A minibinder against a PadR-family protein from Thermofilaceae

The starting design is an 82-residue helical minibinder that lays its second and third helices against the target, a transcription regulator PadR N-terminal domain-containing protein from Thermofilaceae. All structures and binding outcomes here come from computation, and none has been measured.

Target sequence: METRALTRLKRKTRVEILWLYISSILSEGNSYAYDISRKINERYGFNPGRVLPYVVLGKMESEGLVRSYYAERRKYYALTDKGRQTYCLALEMLRELLQKLPETPCRESASDPKPA

Starting design: SKEERRKVKKLFKKLLKDVKEAFRRLRRLLRKGKISEEEFEQIYDFLKYLRKSLKRNYKEGSSLEIFENYADFIKKLLKLLQ

In silico complex, binder last:
């Protein structure tokens, strides 16, 4: 059974930062809300919900992170330059956070008793 | 123009009613277990922001085109909340 702290971490790193996962999908090609939602489920192992992806895309567009256009009767989204830059800065921030958190408690048994 | 402002006022009032309906549909989806509590909170906060943004744009005298863009977005949102 998972601790409550881990359950909260999962919630805070899934739908709370959905824009990050959307940005990841769009970095590989323009797409529309339903397709983005399906790819998030397939690639990251969680269902972002039936409505939330459209809401987040709307917020991202209002912030200039994505731009929408119609093709084949579907509303497609593309990352803007600002959206791509914001995504890259966010990844750097996350990387720095992990680097500041020591892994000593997690590696102690693996590093001390395990030569190869 | 005077005609454009009249159209904006009419559309603004409609959009506020549509946001109210979106809140009702969102609560219904939660009660029926069709969305998680987490998804509900995210959309609920967005609807509050949307309502505030509509009111701000109306006070600032924003163009008819801006309200038509809101209308397009909200129409699709309501459909998804069905």
């Amino acid at each position: 059974m998972e601790t409550r702290a881990l359950t909260r971490l999962k919630r805070k790193t899934r739908v709370e930062i959905l824009w990050l996962y959307i940005s990841s999908i769009l970095s590989e090609g323009n797409s529309y809300a339903y397709d983005i939602s399906r790819k998030i489920n397939e690639r990251y192992g969680f269902n972002p919900g039936r409505v939330l992806p459209y809401v987040v895309l709307g917020k991202m567009e209002s912030e200039g992170l994505v731009r929408s256009y119609y093709a084949e009767r579907r509303k497609y989204y593309a990352l803007t330059d600002k959206g791509r830059q914001t995504y890259c800065l966010a990844l750097e921030m996350l990387r720095e956070l992990l680097q500041k958190l020591p892994e000593t408690p997690c590696r102690e048994s693996a590093s001390d008793p395990k030569p190869a | 123009s005077k005609e454009e402002r009249r159209k904006v006022k009419k559309l603004f009032k409609k959009l506020l009613k549509d946001v109210k309906e979106a809140f009702r549909r969102l609560r219904r989806l939660l009660r029926k277990g069709k969305i998680s509590e987490e998804e509900f909170e995210q959309i609920y906060d967005f609807l509050k922001y949307l309502r505030k943004s509509l009111k701000r744009n109306y006070k600032e005298g924003s163009s008819l085109e801006i309200f038509e863009n809101y209308a397009d977005f909200i129409k699709k949102l309501l459909k998804l909340l069905q």

The site centers on a target helix carrying V51, L52, Y54, V55, G58 and K59. From binder helix 2, I43 rests on target V51, L52 and V55, and F46 on target V55 and K59. Binder E38 touches target R11 and V15, binder Q42 touches target E16 and L52, and binder E39 hydrogen-bonds to the target backbone from R50 to L52. From binder helix 3, F73, K76, L77 and L80 gather around target Y54, and L81 meets target V51. Binder D72 forms a salt bridge with target K75, and binder K76 hydrogen-bonds to target Y70.

Every swap is in the binder, and each trial is built on and compared with the current lead, initially this design.

Trial 1 combines K34R, K76R and L80A and is predicted to be very harmful. Binder position 34 has no steady target contact either way. Arginine at 76 keeps the hydrogen bond to target Y70 but moves from target Y54 to K75, while alanine at 80 still touches target V51 and Y54 but loses a backbone hydrogen bond to target R50. Thinner cover over target Y54 is a plausible cause.

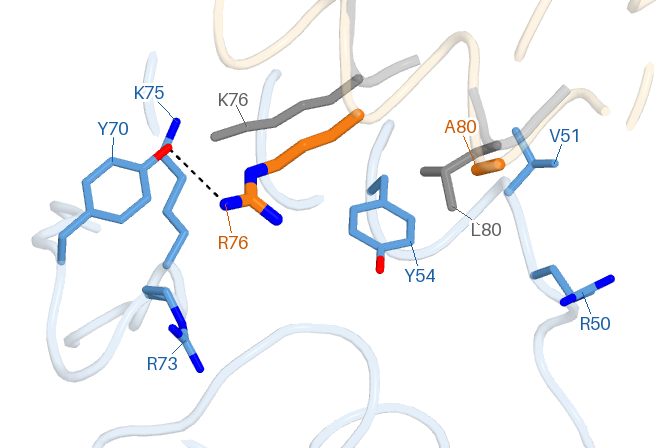
K76R and L80A near target R50, V51, Y54, Y70 and K75, with old side chains in gray, new ones in orange and target residues in blue. Throughout, dashed lines are the polar contacts of just the one model drawn; the text goes by what most predictions agree on, which may be fewer bonds.

In trial 2, I35L, E38K and F73L are strongly disfavored by the calculation. No reliable placement of the binder emerges, so only the old contacts offer clues. Leucine may be a poor substitute for the ring that lay on target Y54 and G58, and lysine at 38 could be repelled by target R11.

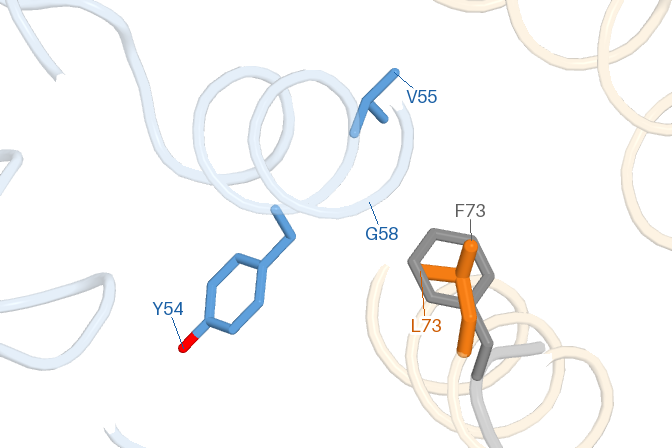
F73L with target Y54, V55 and G58.

Trial 3, F46M alone, is expected to reduce affinity sharply. Methionine keeps the contact with target V55 but loses target K59, and binder E39 gives up hydrogen bonds to the target backbone. A broad, rigid ring probably spans the valine and the lysine's hydrocarbon stem better than a flexible chain does.

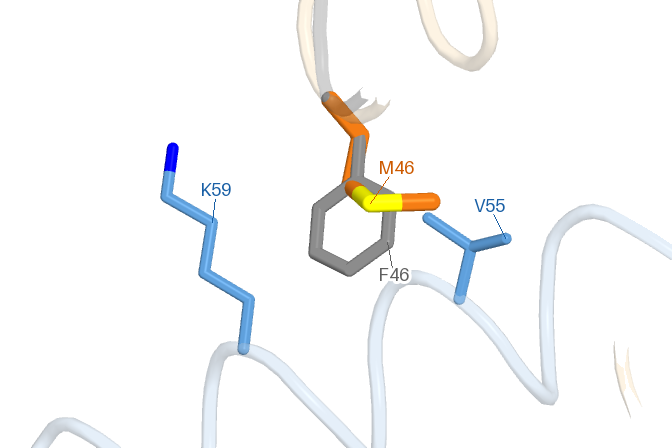
F46M with target V55 and K59.

Trial 4 makes Q42M, which is predicted to improve binding and becomes the current lead. Glutamine touched target E16 and L52, whereas methionine lies against target V15 and L52, two nonpolar side chains that likely suit it better than they suit an amide. Binder Y49 gains a hydrogen bond to target S62, and binder D72 settles against target Y70. Binder E39 loses the same backbone bonds as in trial 3, which suggests they are dispensable.

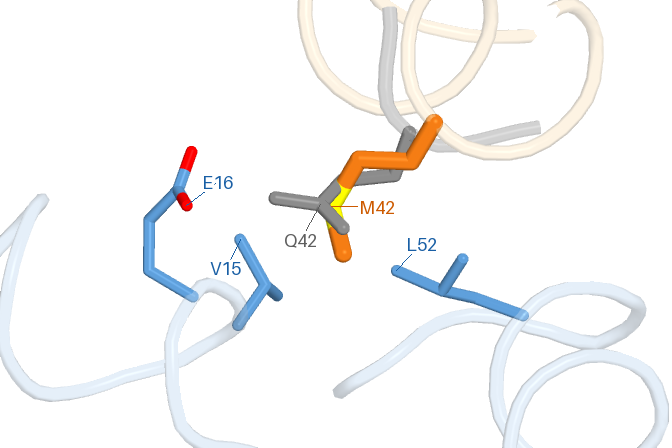
Q42M with target V15, E16 and L52.

F46L, D72M and K76I, in trial 5, are predicted to impair binding severely. The complex cannot be modelled with confidence. The swaps remove the ring on target V55 and K59, the carboxylate that engaged target Y70 and K75, and the lysine along target Y54 and Y70, and any of these could matter.

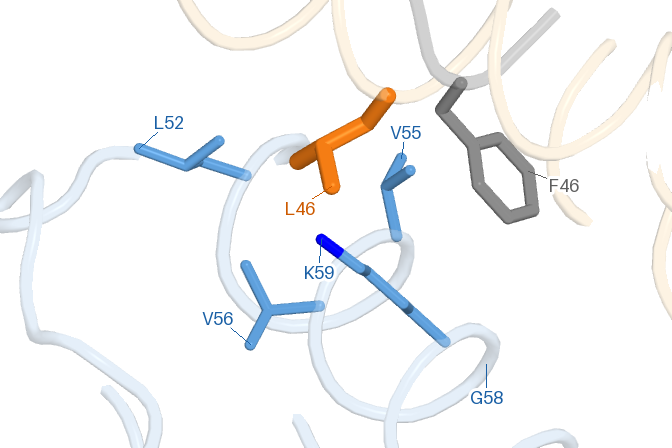
F46L with target L52, V55, V56, G58 and K59.

Trial 6 brings I43V, F73H and K76L, a set the calculation heavily disfavors. The shorter valine keeps target V51 but no longer reaches V55. Neither histidine at 73 nor leucine at 76 holds a steady contact, so target Y54 loses two partners, which may explain much of the decline.

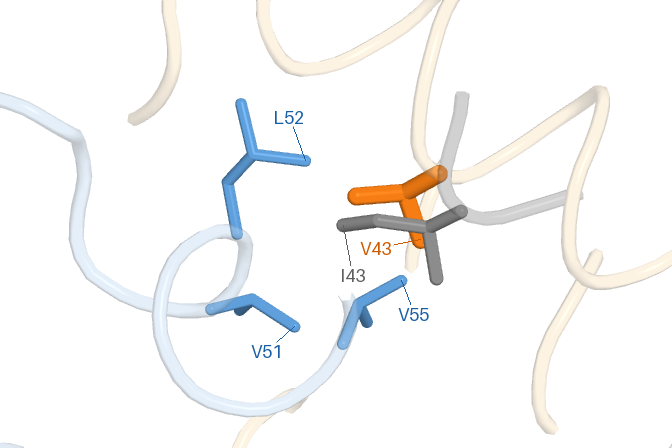
I43V with target V51, L52 and V55.

In trial 7, I43Y, D72E and L80K are predicted to be harmful. The binder sits differently, and none of the new side chains engages the target steadily. Their predecessors reached target V51, V55, Y70, K75 and Y54, but the rearrangement cannot be traced to any one swap.

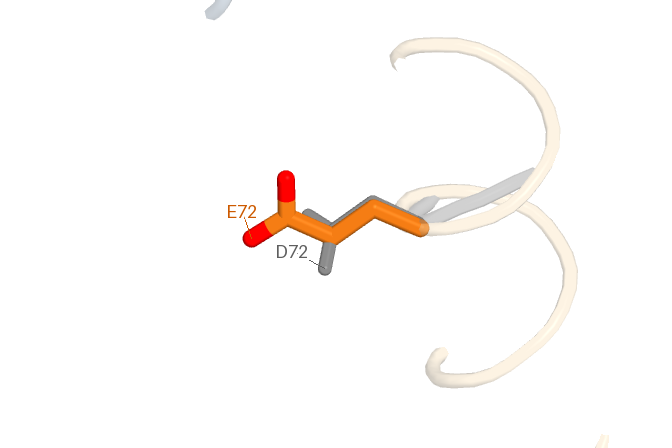
D72E, with the old binder laid onto the new pose and no target residue close enough to draw.

Trial 8, L80E alone, is expected to reduce affinity greatly. Glutamate forms a salt bridge with target R50 in place of leucine's contact with target Y54, and the bond from binder Y49 to target S62 disappears. The new charge pair apparently does not repay the loss of nonpolar contact with the ring.

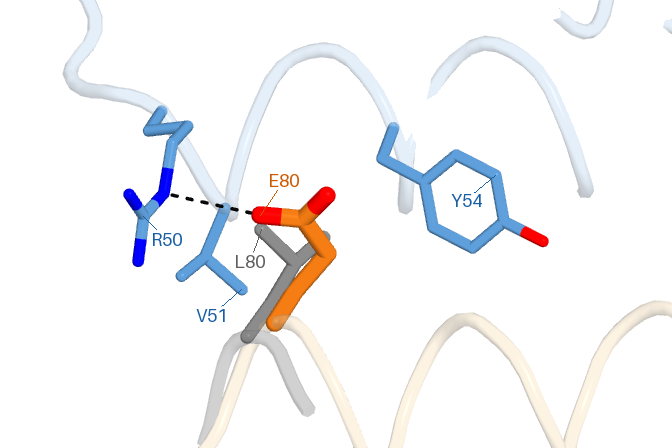
L80E with target R50, V51 and Y54.

Trial 9 joins the reversal M42Q with F46M and D72E and is predicted to impair binding badly. Glutamine loses target V15 and methionine loses target K59, in keeping with trials 4 and 3. Glutamate at 72 still hydrogen-bonds to target Y70 but lacks the salt bridge to target K75, so length may matter there as well as charge.

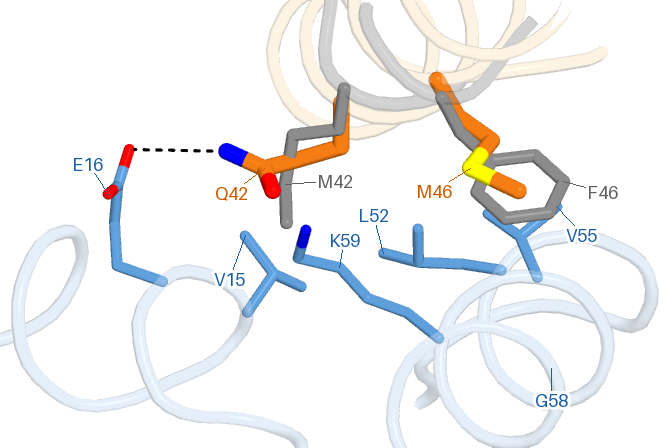
M42Q and F46M with target V15, E16, L52, V55 and K59.

L30F, in trial 10, is predicted to be harmless but brings no clear gain, and the current lead stays. This position on binder helix 1 has no steady target contact with either side chain.

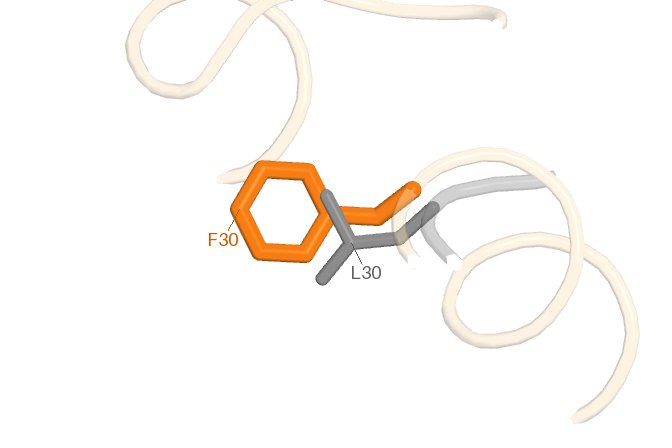
L30F, with no target residue close enough to draw.

Trial 11, with I43M, D72I and F73T, is strongly disfavored by the calculation. The binder shifts, and methionine at 43 trades target V55 for L52. Isoleucine at 72 loses target Y70 and K75, while threonine at 73 leaves target Y54 and G58 and only grazes V55 and K59. Binder M42 finds new partners, but these seemingly cannot offset the looser hold of helix 3.

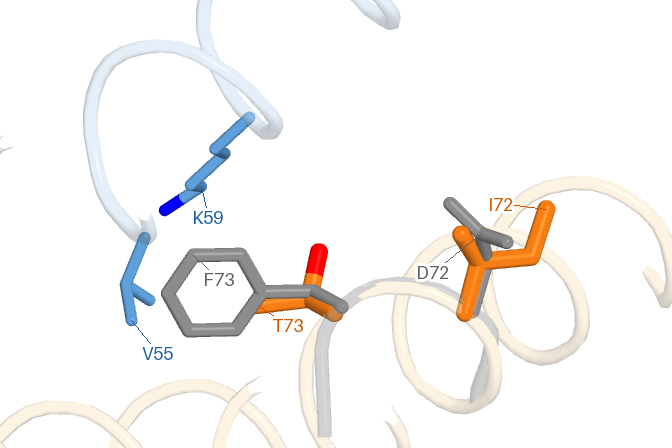
F73T and D72I with target V55 and K59, the old binder laid onto the new pose.

Trial 12 makes L16K and is expected to leave affinity about the same, so it is not carried forward. Neither leucine nor lysine at this helix 1 position engages the target steadily, which fits the indifference to a new charge.

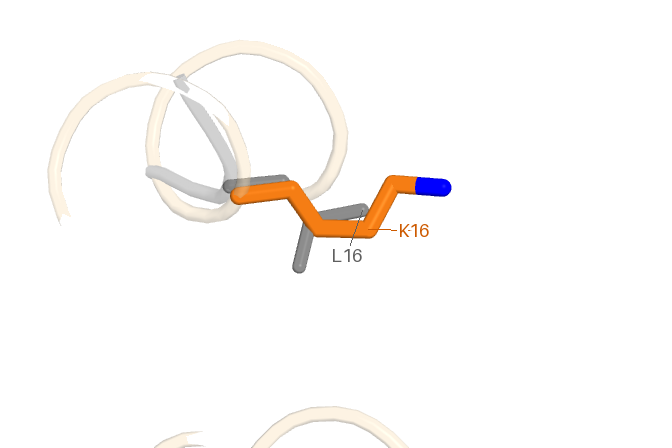
L16K, with no target residue near enough to show.

In trial 13, K76F alone is predicted to be very harmful. Phenylalanine touches target Y54 but not Y70, where lysine lay against both. The hydrogen bonds from binder D72 to target Y70 and from binder Y49 to target S62 also go, as does the contact of binder I43 with target V55. A slender, flexible chain may fit by the two tyrosines in a way that a ring cannot.

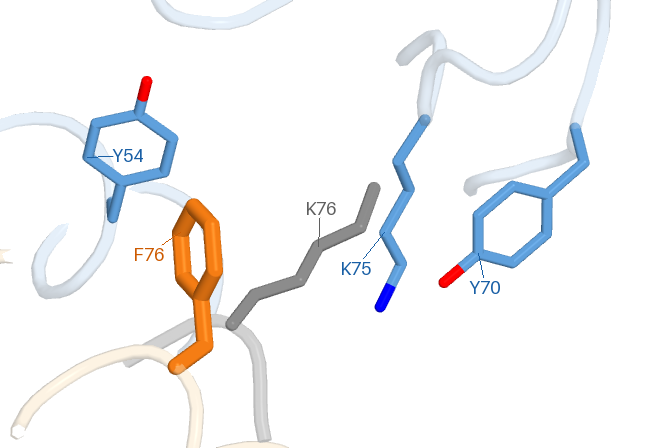
K76F with target Y54, Y70 and K75.

Trial 14 combines Y49L, L77I and L81I and is expected to reduce affinity steeply. No dependable bound arrangement is found. Leucine at 49 lacks the hydroxyl to bond with target S62, and isoleucine, which branches nearer the backbone, may fit less well against target Y54 and V51, though both ideas are conjecture.

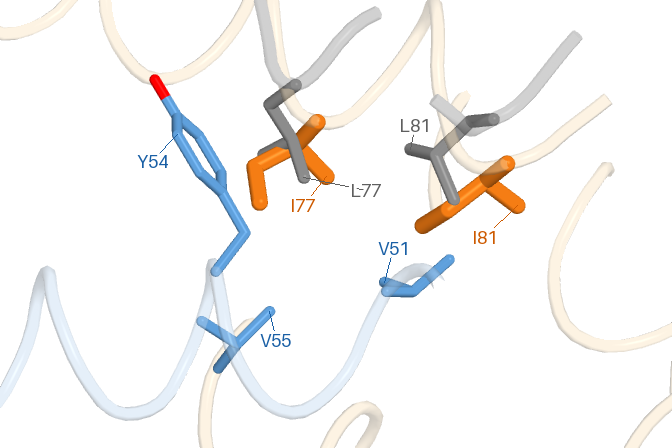
L77I and L81I with target V51, Y54 and V55.

L80Q, the only swap in trial 15, is heavily disfavored by the calculation. Glutamine touches target V51 instead of Y54, and binder Y49 loses its bond to target S62. Since a neutral amide fares poorly just as glutamate does, the likely problem is the missing leucine more than any charge.

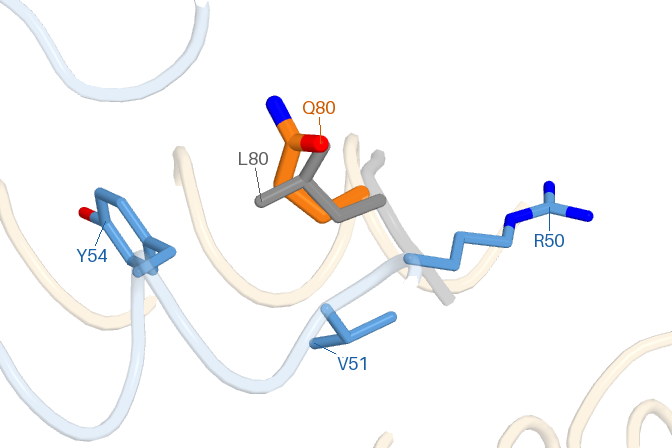
L80Q with target R50, V51 and Y54.

Trial 16 makes E38A, F73Y and K76R, which together are predicted to impair binding. Tyrosine at 73 keeps the contacts with target Y54 and G58 and adds a hydrogen bond to the backbone of target Y54. Alanine at 38 loses target V15, however, and arginine at 76 loses target Y70. Those losses may outweigh the new bond, but the tyrosine's own effect is unknown.

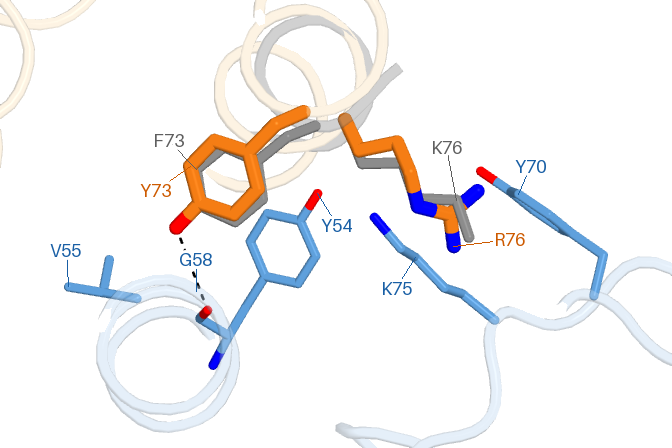
F73Y and K76R with target Y54, V55, G58, Y70 and K75.

In trial 17, L29M, L30F and N69K are expected to enhance affinity, and all three enter the current lead. None of these positions had a steady target contact before. Now methionine at 29 just brushes target V51, and binder K76 gains a contact with target K75. These small changes do not clearly explain the gain, and although L30F alone was neutral, no single swap can take the credit.

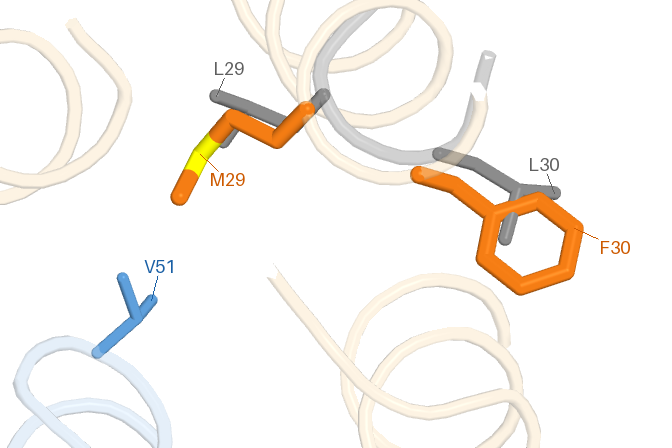
L29M and L30F with target V51.

The best design overall is that of trial 17, which carries L29M, L30F, Q42M and N69K. It is predicted to bind better than the starting design, and its interface is modelled with confidence.

Final design: SKEERRKVKKLFKKLLKDVKEAFRRLRRMFRKGKISEEEFEMIYDFLKYLRKSLKRNYKEGSSLEIFEKYADFIKKLLKLLQ

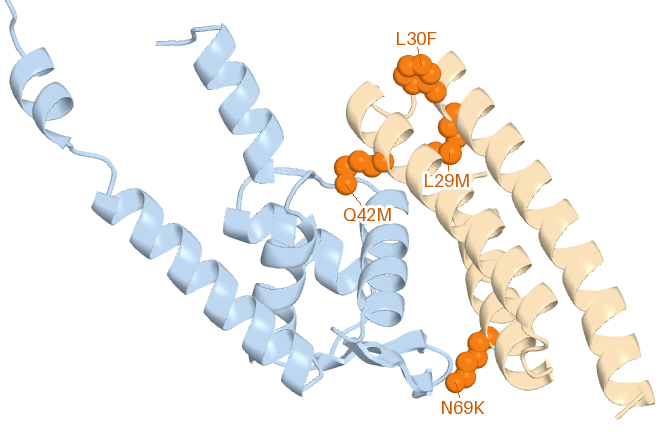
The whole final complex, with the target in pale blue, the binder in pale orange and side chains that differ from the start as orange spheres.

The predictions favor a binder that covers the target helix from V51 to K59 with closely fitted nonpolar side chains. On binder helix 2, that means methionine at 42 against target V15 and L52, isoleucine at 43 on target V51 and V55, and phenylalanine at 46 across target V55 and K59. On binder helix 3, it means F73, the long chain of K76, L77 and L80 around target Y54, with L81 on target V51. Polar contacts flank this core, from binder D72 to target Y70 and K75 and from binder Y49 to target S62. Single swaps support the choices at binder positions 42, 46, 76 and 80, while the rest depend on contacts and combined swaps.

The calculations argue against a polar residue at binder position 80, even one that makes a salt bridge, against methionine in place of the ring at 46, and against phenylalanine at 76. Every trial that changes several core contacts at once is also disfavored. Binder helix 1, which has little contact with the target, appears the most tolerant of change.